Biochemist: The target is a Bacteroides type II toxin-antitoxin system RelE/ParE family toxin: MVKNISYTAEFTAEFKRLKKKYRSLEDDFLQLLKSLSENPIQGNSLPLQMRKVRMGIKSKGKGTRGGARVIIRYSIVDDILRFIYIYDKSEMGNVSTDFLSAILKEVDN

The starting design is an 87-residue minibinder: QEEEEKTEQEEKARLSLFKLAYRILVLDYLENNEDFTLEEFDEKYEKYVKEYPPSTEESKEKYRELLELFREEFKKLLEDKKRKKKQ

The two are predicted to dock like this:
């Protein structure tokens, strides 16, 4: 059970944008939140203790394969799950580690 | 016991989504660079709460407490923005 959840500014901004595009996005994300609360160690490993998790977008009409990708970072020591970034797979194939590293350096404010 | 843990996890997930909705509202205010009133904040916030209402009476009280905290944080943002404009 994850004790603390936080969001980066970049995640929040992109989530806001995608929410306007996909009516189901909040419900889709709620399901992911439930899943990650049970198991925060899922998805594909990335550098810097990050993970890439698939999220289906119901209003897009595709399962997890064609939905969104959510980048998280889980600190086992602190039991903190951070949502680093989210992107629509249809708009973007992947994200660079350099981009994600820049986000991690801006965790404050 | 484990069924109670699932319910707690669901409520935690809903509260986490509620916090994200607040951050989105703050970003919308800052990006539009408009002078929102506290009444406009309250209206927008009520719409978010209606979409994801708390499931228990205890959660309803937690949402009210969070609303007060968010409202006070927003008041500070309004004051800070007014100070920067005046210089």
């Amino acid at each position: 059970m994850v004790k603390n959840i936080s969001y980066t500014a970049e995640f929040t901004a992109e989530f806001k944008r995608l929410k306007k595009k996909y009516r189901s996005l909040e419900d889709d994300f709620l399901q992911l939140l439930k899943s990650l609360s049970e198991n925060p160690i899922q998805g594909n490993s990335l550098p810097l203790q990050m993970r890439k998790v698939r999220m289906g977008i119901k209003s897009k009409g595709k399962g997890t394969r064609g939905g969104a990708r959510v980048i998280i970072r889980y600190s086992i020591v602190d039991d903190i799950l951070r949502f680093i970034y989210i992107y629509d797979k249809s708009e973007m194939g992947n994200v660079s580690t350099d981009f994600l590293s820049a986000i991690l350096k801006e965790v404050d404010n | 016991q484990e069924e109670e843990e699932k319910t707690e996890q669901e409520e935690k997930a809903r509260l986490s989504l509620f916090k994200l909705a607040y951050r989105i509202l703050v970003l919308d205010y800052l990006e539009n660079n408009e002078d929102f009133t506290l009444e406009e904040f309250d209206e927008k916030y009520e719409k978010y709460v209606k979409e994801y209402p708390p499931s228990t009476e205890e959660s309803k009280e937690k949402y009210r407490e969070l609303l007060e905290l968010f409202r006070e944080e927003f008041k500070k943002l309004l004051e800070d923005k007014k100070r920067k404009k005046k210089q």

Where do they meet?

Structural biologist: The binder's first helix lies across hydrophobic target residues I5, Y7, F11, F15, F29, L30 and L33, bordered by charged K16, E26 and K34. All structures and outcomes here are computed predictions, not measurements.

Biochemist: What happens with K12N, I24A and L27K?

Structural biologist: K12 hydrogen-bonds to the backbone of target V2, I24 touches target F15 and K16, and L27 meets target T12 and A13. The candidate is predicted to bind far more weakly, with no reliable pose. Lost hydrophobic contact may contribute. The starting design remains the template, our running best.

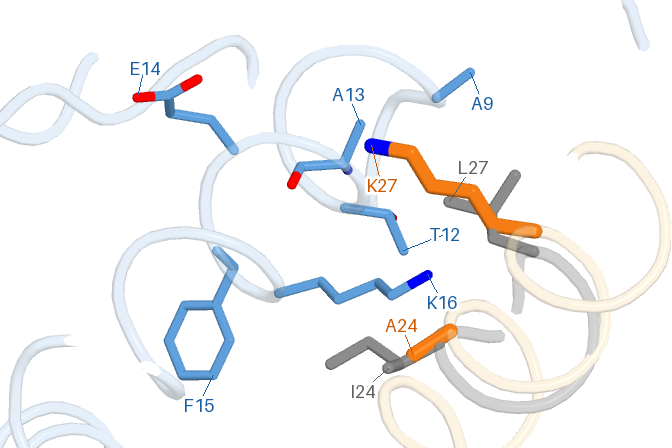
L27K and I24A overlaid on the template's pose near target T12, F15 and K16, with old side chains gray, new ones orange and target residues blue. Each close-up shows one of several predicted models, with close polar atoms joined by dashes; only those that persist from model to model count as bonds in the text.

Biochemist: And A13G with Y52E?

Structural biologist: Binder A13 rests against target L33 and K34, and loop residue Y52 against target E26. The pair is predicted to impair binding severely, leaving the placement uncertain. Glycine may loosen the helix, while glutamate could repel target E26.

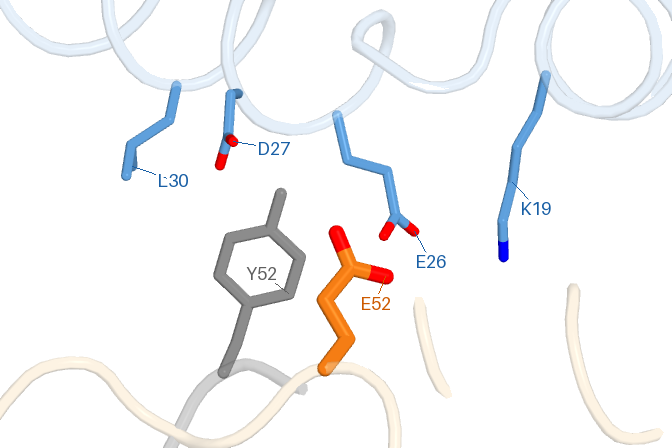
Y52E overlaid on the template's pose near target E26, D27 and L30.

Biochemist: What about K12A and D28E?

Structural biologist: K12 bonds to target V2's backbone, and D28 forms a salt bridge with target K16. This candidate is predicted to bind better and becomes the template. A12 makes no lasting contact, while E28 lies against target K16. Both new residues favor helices, which may outweigh the lost polar interactions.

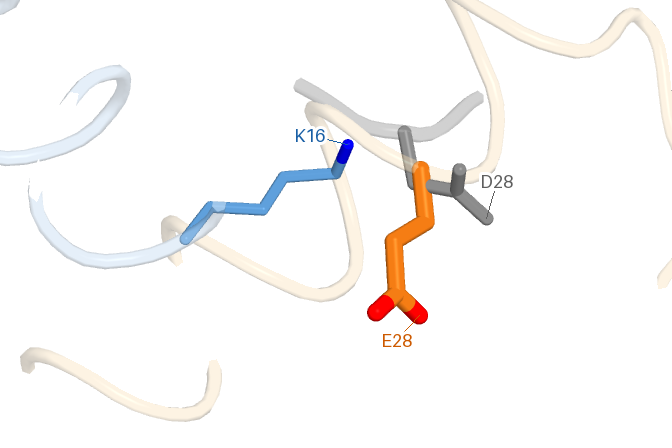
D28E beside target K16.

Biochemist: How do L17K, L27F and Y48H fare?

Structural biologist: L17 touches target E26 and L30, L27 covers target T12, A13 and K16, and Y48, on the second helix, grazes target E26. The candidate scores far below the template and has no dependable pose. Lysine may sit poorly beside target L30, though the other substitutions could matter too.

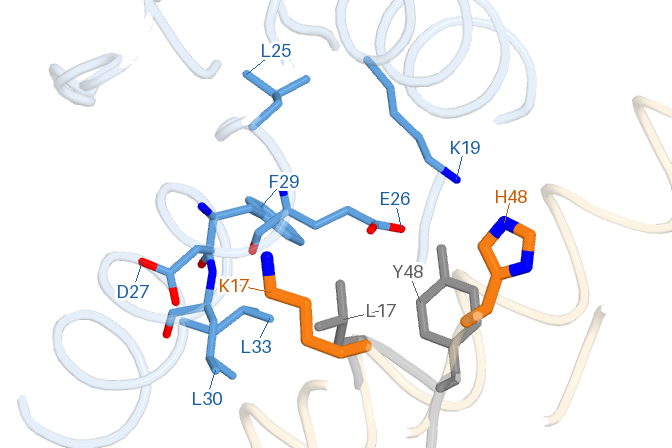
L17K and Y48H overlaid on the template's pose near target E26 and L30.

Biochemist: And L17D, L27M and E28F?

Structural biologist: The leucines make the contacts just described, and E28 meets target K16. These substitutions are expected to reduce affinity sharply. No clear pose emerges, but aspartate would plausibly repel target E26, and phenylalanine removes a charge complementary to target K16.

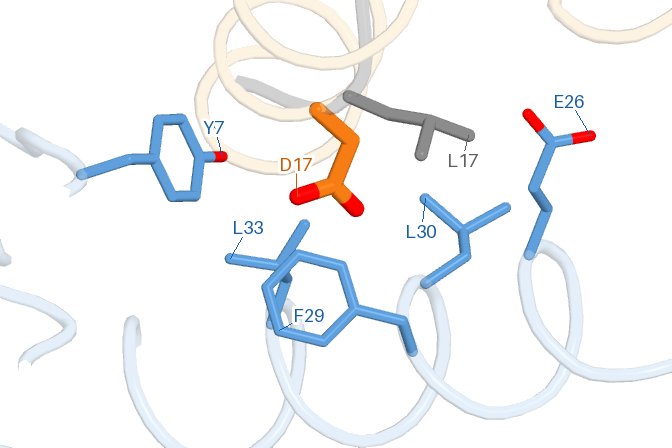
L17D overlaid on the template's pose near target E26, F29 and L30.

Biochemist: What do E8T, L20M and Y52N do?

Structural biologist: E8 touches target M1, L20 nestles among target Y7, F11, T12, F15 and F29, and Y52 now meets target L30. The candidate is predicted to bind far worse, with uncertain contacts. Flexible methionine may fit that aromatic pocket less well than leucine, although its effect is not isolated.

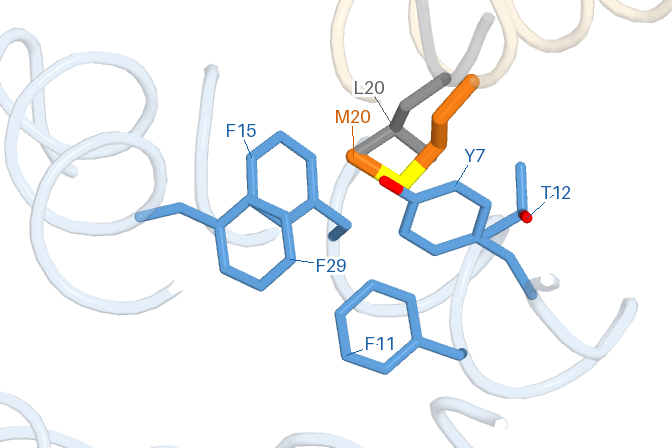
L20M among target Y7, F11, T12, F15 and F29.

Biochemist: What about A13I, I24Y and E31D?

Structural biologist: Binder A13 faces target L33 and K34, I24 faces target F15 and K16, and E31 forms a salt bridge with that same K16. The candidate scores far below the template and cannot be placed reliably. The larger side chains may crowd the interface, while aspartate shortens the acid's reach.

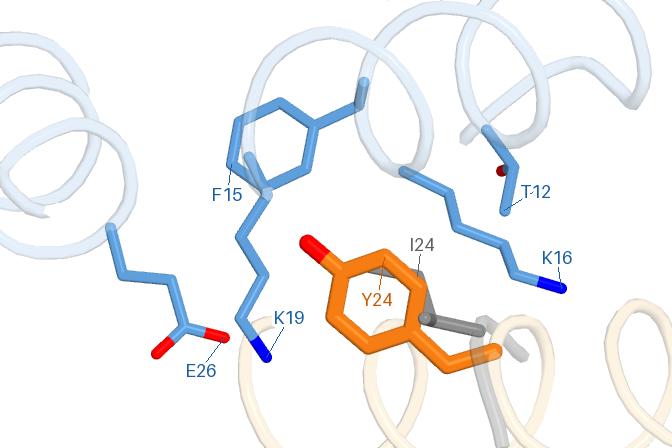
I24Y near target F15, K16 and K19.

Biochemist: And E8Q, S16A and P54L?

Structural biologist: E8 touches target M1, S16 sits against target I5 and L33, and loop residue P54 has no persistent contact. The candidate is predicted to bind more tightly and becomes the template. A16 keeps serine's contacts, including a backbone hydrogen bond to target Y7, while Q8 and L54 make no steady ones. Alanine plausibly suits this nonpolar spot, but cannot take sole credit. Binder E51 also ends up near the like-charged target D27.

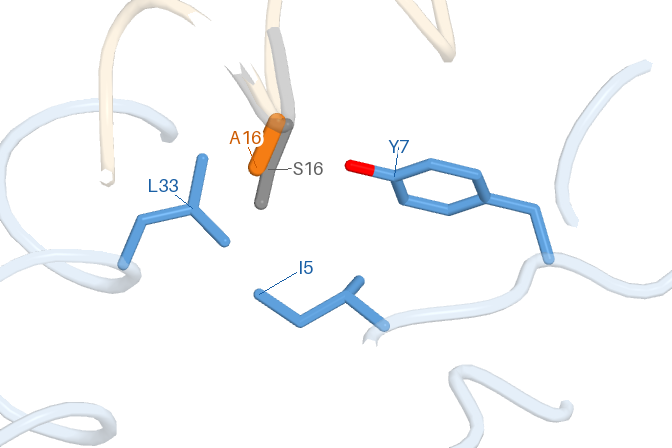
S16A beside target I5, Y7 and L33.

Biochemist: How about K19Q, I24V and Y48K?

Structural biologist: Binder K19 hydrogen-bonds to target I5's backbone, I24 touches target F15 and K16, and Y48 hydrogen-bonds to target E26. The candidate is predicted to bind about equally well, so the template stays. Q19 only brushes target I5 and Y7, and V24 loses target F15. K48 gains a salt bridge with target E26 but approaches the positive target K19. Binder L17 and R23 lose their contacts with target E26 and Y7, respectively. The new bridge may offset these costs.

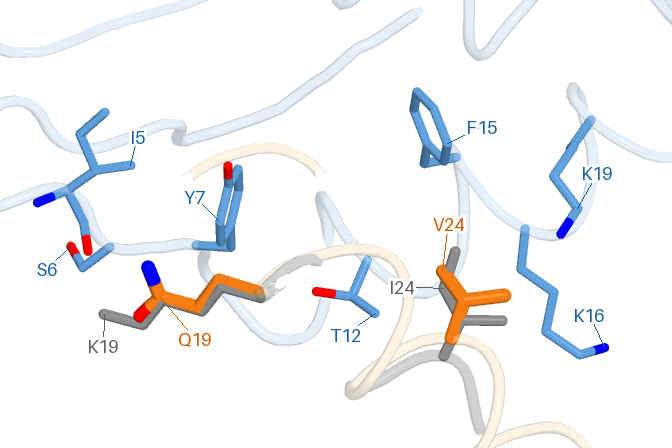
I24V and K19Q near target I5, Y7, F15 and K16.

Biochemist: What follows from A13F, R14M and K19Q?

Structural biologist: Binder A13 adjoins target L33 and K34, R14 leans on target L30, and binder K19 bonds to target I5. The set is predicted to impair binding greatly, with no trustworthy pose. Phenylalanine probably needs more room than position 13 offers.

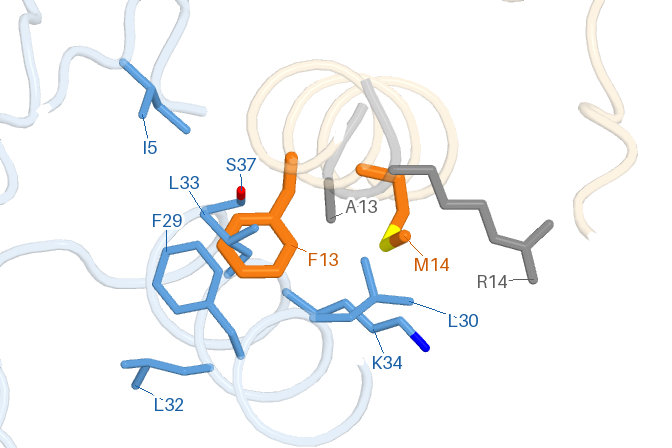
A13F and R14M overlaid on the template's pose near target L30, L33 and K34.

Biochemist: And R14Y, I24A and E31P?

Structural biologist: R14 touches target L30, I24 covers target F15 and K16, and E31 pairs with that lysine. The candidate is predicted to bind much more weakly, and its placement is unresolved. Alanine offers less packing surface, while proline removes the charge and may distort the helix.

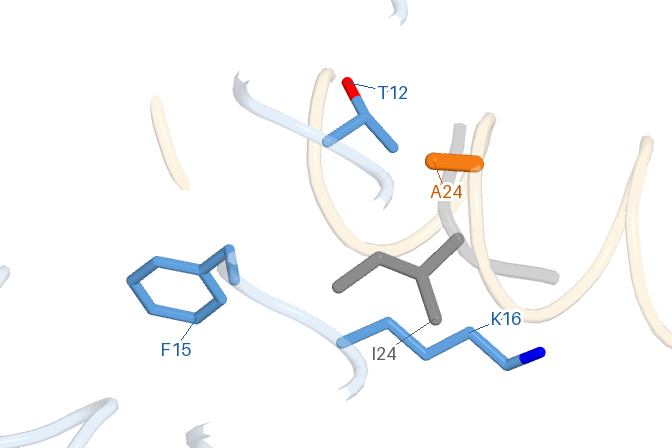
I24A overlaid on the template's pose near target T12, F15 and K16.

Biochemist: What about L17A, L20S and E31A?

Structural biologist: L17 meets target E26, L20 occupies the aromatic pocket, and E31 bridges to target K16. The candidate scores far below the template, without a credible pose. A small polar serine would likely leave the pocket underfilled, and both alanines trim away contacting groups.

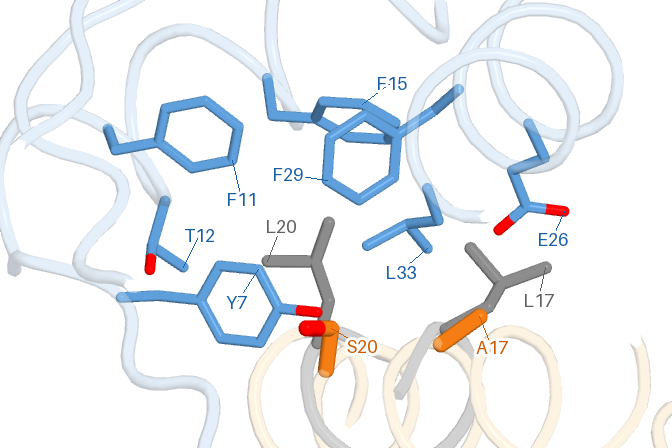
L20S and L17A overlaid on the template's pose near target Y7, F15, E26 and F29.

Biochemist: How does A13V with K19R fare?

Structural biologist: Binder A13 contacts target L33 and K34, and binder K19 bonds to target I5's backbone. The pair is expected to reduce affinity greatly. Both new residues retain those contacts, but binder E10, A16 and L17 lose their packing against target K34, L33 and E26, respectively. Valine may wedge the helix away, though arginine could contribute.

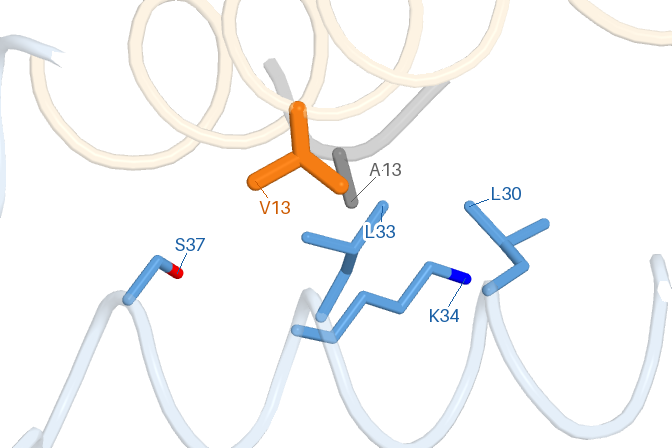
A13V beside target L30, L33, K34 and S37.

Biochemist: And A16S, L20Y and I24R?

Structural biologist: A16 touches target I5 and L33, L20 fills the pocket, and I24 meets target F15 and K16. The candidate is predicted to bind far worse, with no settled pose. The starting design accommodates S16, so tyrosine crowding the pocket or arginine repelling target K16 seems the likelier cause.

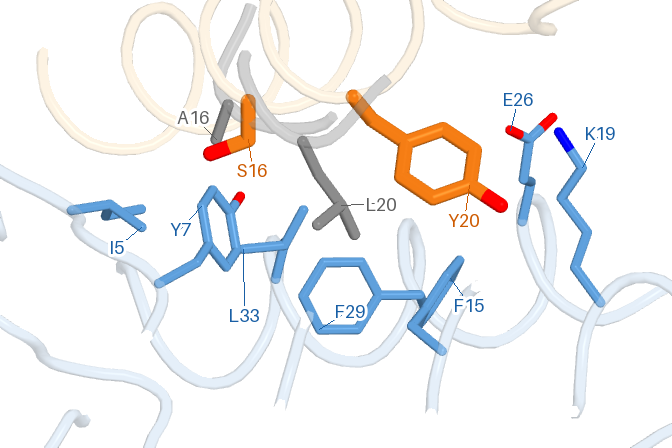
L20Y and A16S overlaid on the template's pose near target I5, Y7, F15 and F29.

Biochemist: What do Q9M, L20A and E51R do?

Structural biologist: Q9 touches target E38, L20 sits among the target's aromatic rings, and E51, on the second helix, lies near target D27. The candidate scores far below the template, and its contacts are uncertain. Emptying the pocket probably outweighs any relief of charge repulsion.

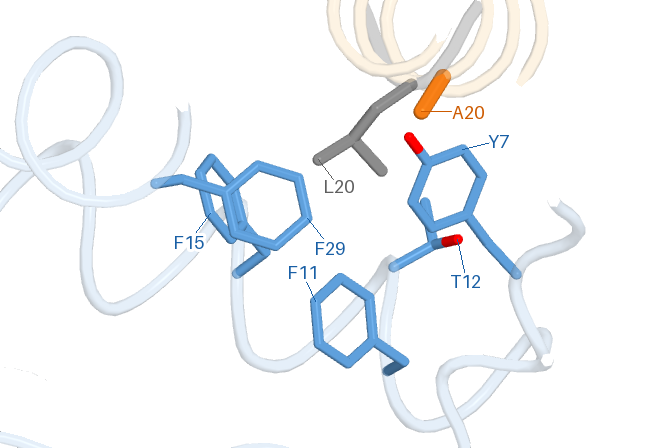
L20A overlaid on the template's pose near target Y7, F11, F15 and F29.

Biochemist: How about E10F, A16L and L20A?

Structural biologist: E10 forms a salt bridge with target K34, A16 adjoins target I5 and L33, and L20 occupies the pocket. These substitutions are predicted to impair binding severely, leaving no convincing pose. The missing charge, added bulk at 16 and a cavity at 20 could each contribute.

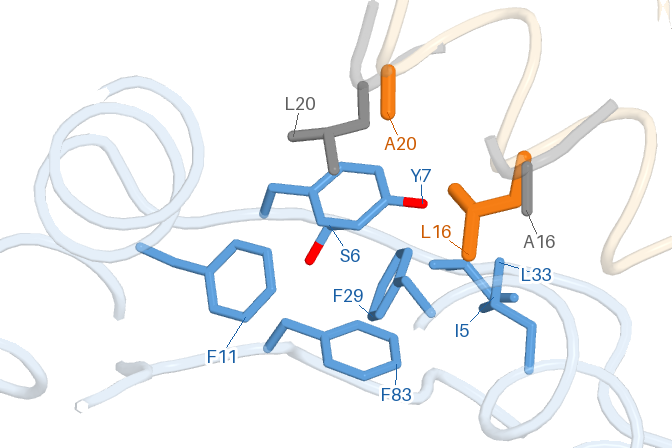
L20A and A16L overlaid on the template's pose near target I5, Y7, F29 and L33.

Biochemist: And K19R with E28K?

Structural biologist: Binder K19 bonds to target I5, and E28 rests against target K16. The candidate is predicted to bind much more weakly and lacks a reliable placement. K28 may repel target K16, but K19R appears in both this setback and the one with A13V, so it remains suspect.

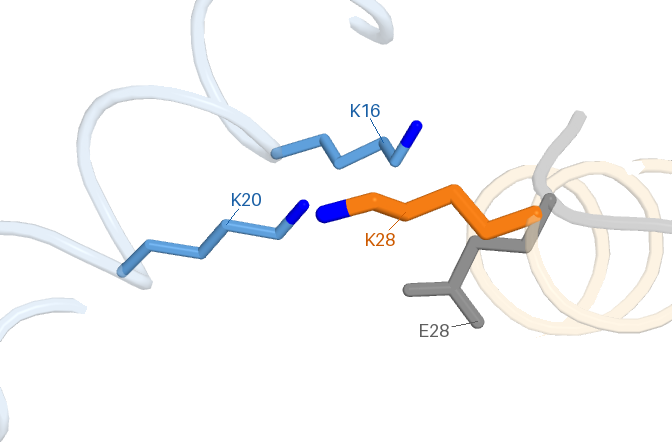
E28K overlaid on the template's pose near target K16 and K20.

Biochemist: What about E5R, Q9I and R23N?

Structural biologist: E5 has no lasting contact, Q9 touches target E38, and R23 lies against target Y7 and hydrogen-bonds to its backbone. The set is expected to enhance affinity and is carried forward. I9 reaches target M1, K34 and E38, N23 trades target Y7 for T12, and R5 makes no steady contact. Broader packing by isoleucine may explain the gain, though no candidate isolates it.

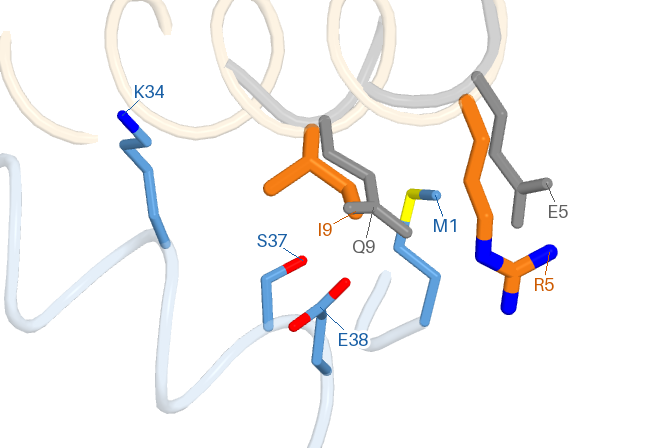
Q9I and E5R with target M1, K34, S37 and E38.

Biochemist: Which design is best overall?

Structural biologist: That candidate, which is predicted to bind far better than the start. It carries E5R, E8Q, Q9I, K12A, S16A, R23N, D28E and P54L: QEEERKTQIEEAARLALFKLAYNILVLEYLENNEDFTLEEFDEKYEKYVKEYPLSTEESKEKYRELLELFREEFKKLLEDKKRKKKQ

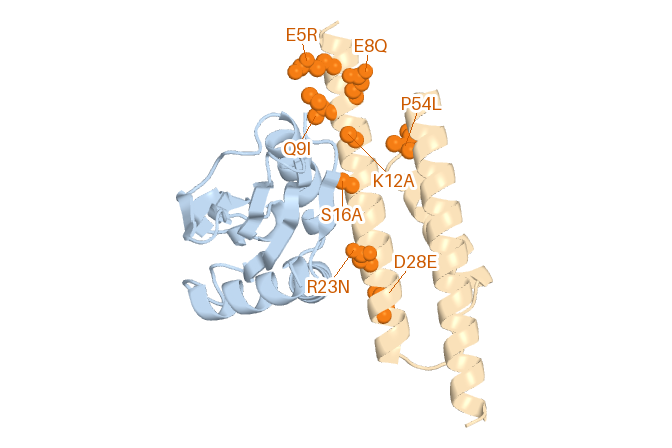
The final complex, with the target pale blue, the binder pale orange and side chains that differ from the start as orange spheres.

Biochemist: So what does this target want from a binder?

Structural biologist: The predictions favor a helix with a closely fitted nonpolar face: leucine at 20 in the aromatic pocket, alanines at 13 and 16 against target L33, and aliphatic side chains at 9, 17, 24 and 27. Around that face, they favor glutamate at 10 for target K34, glutamates at 28 and 31 for target K16, and lysine at 19 for target I5's backbone.

Because the substitutions come in groups, these preferences are inferences. They suggest avoiding a change of size at 13, replacement of L20, bulk at 16, charge at 17, helix-breaking residues along the interface, and positive charges facing target K16.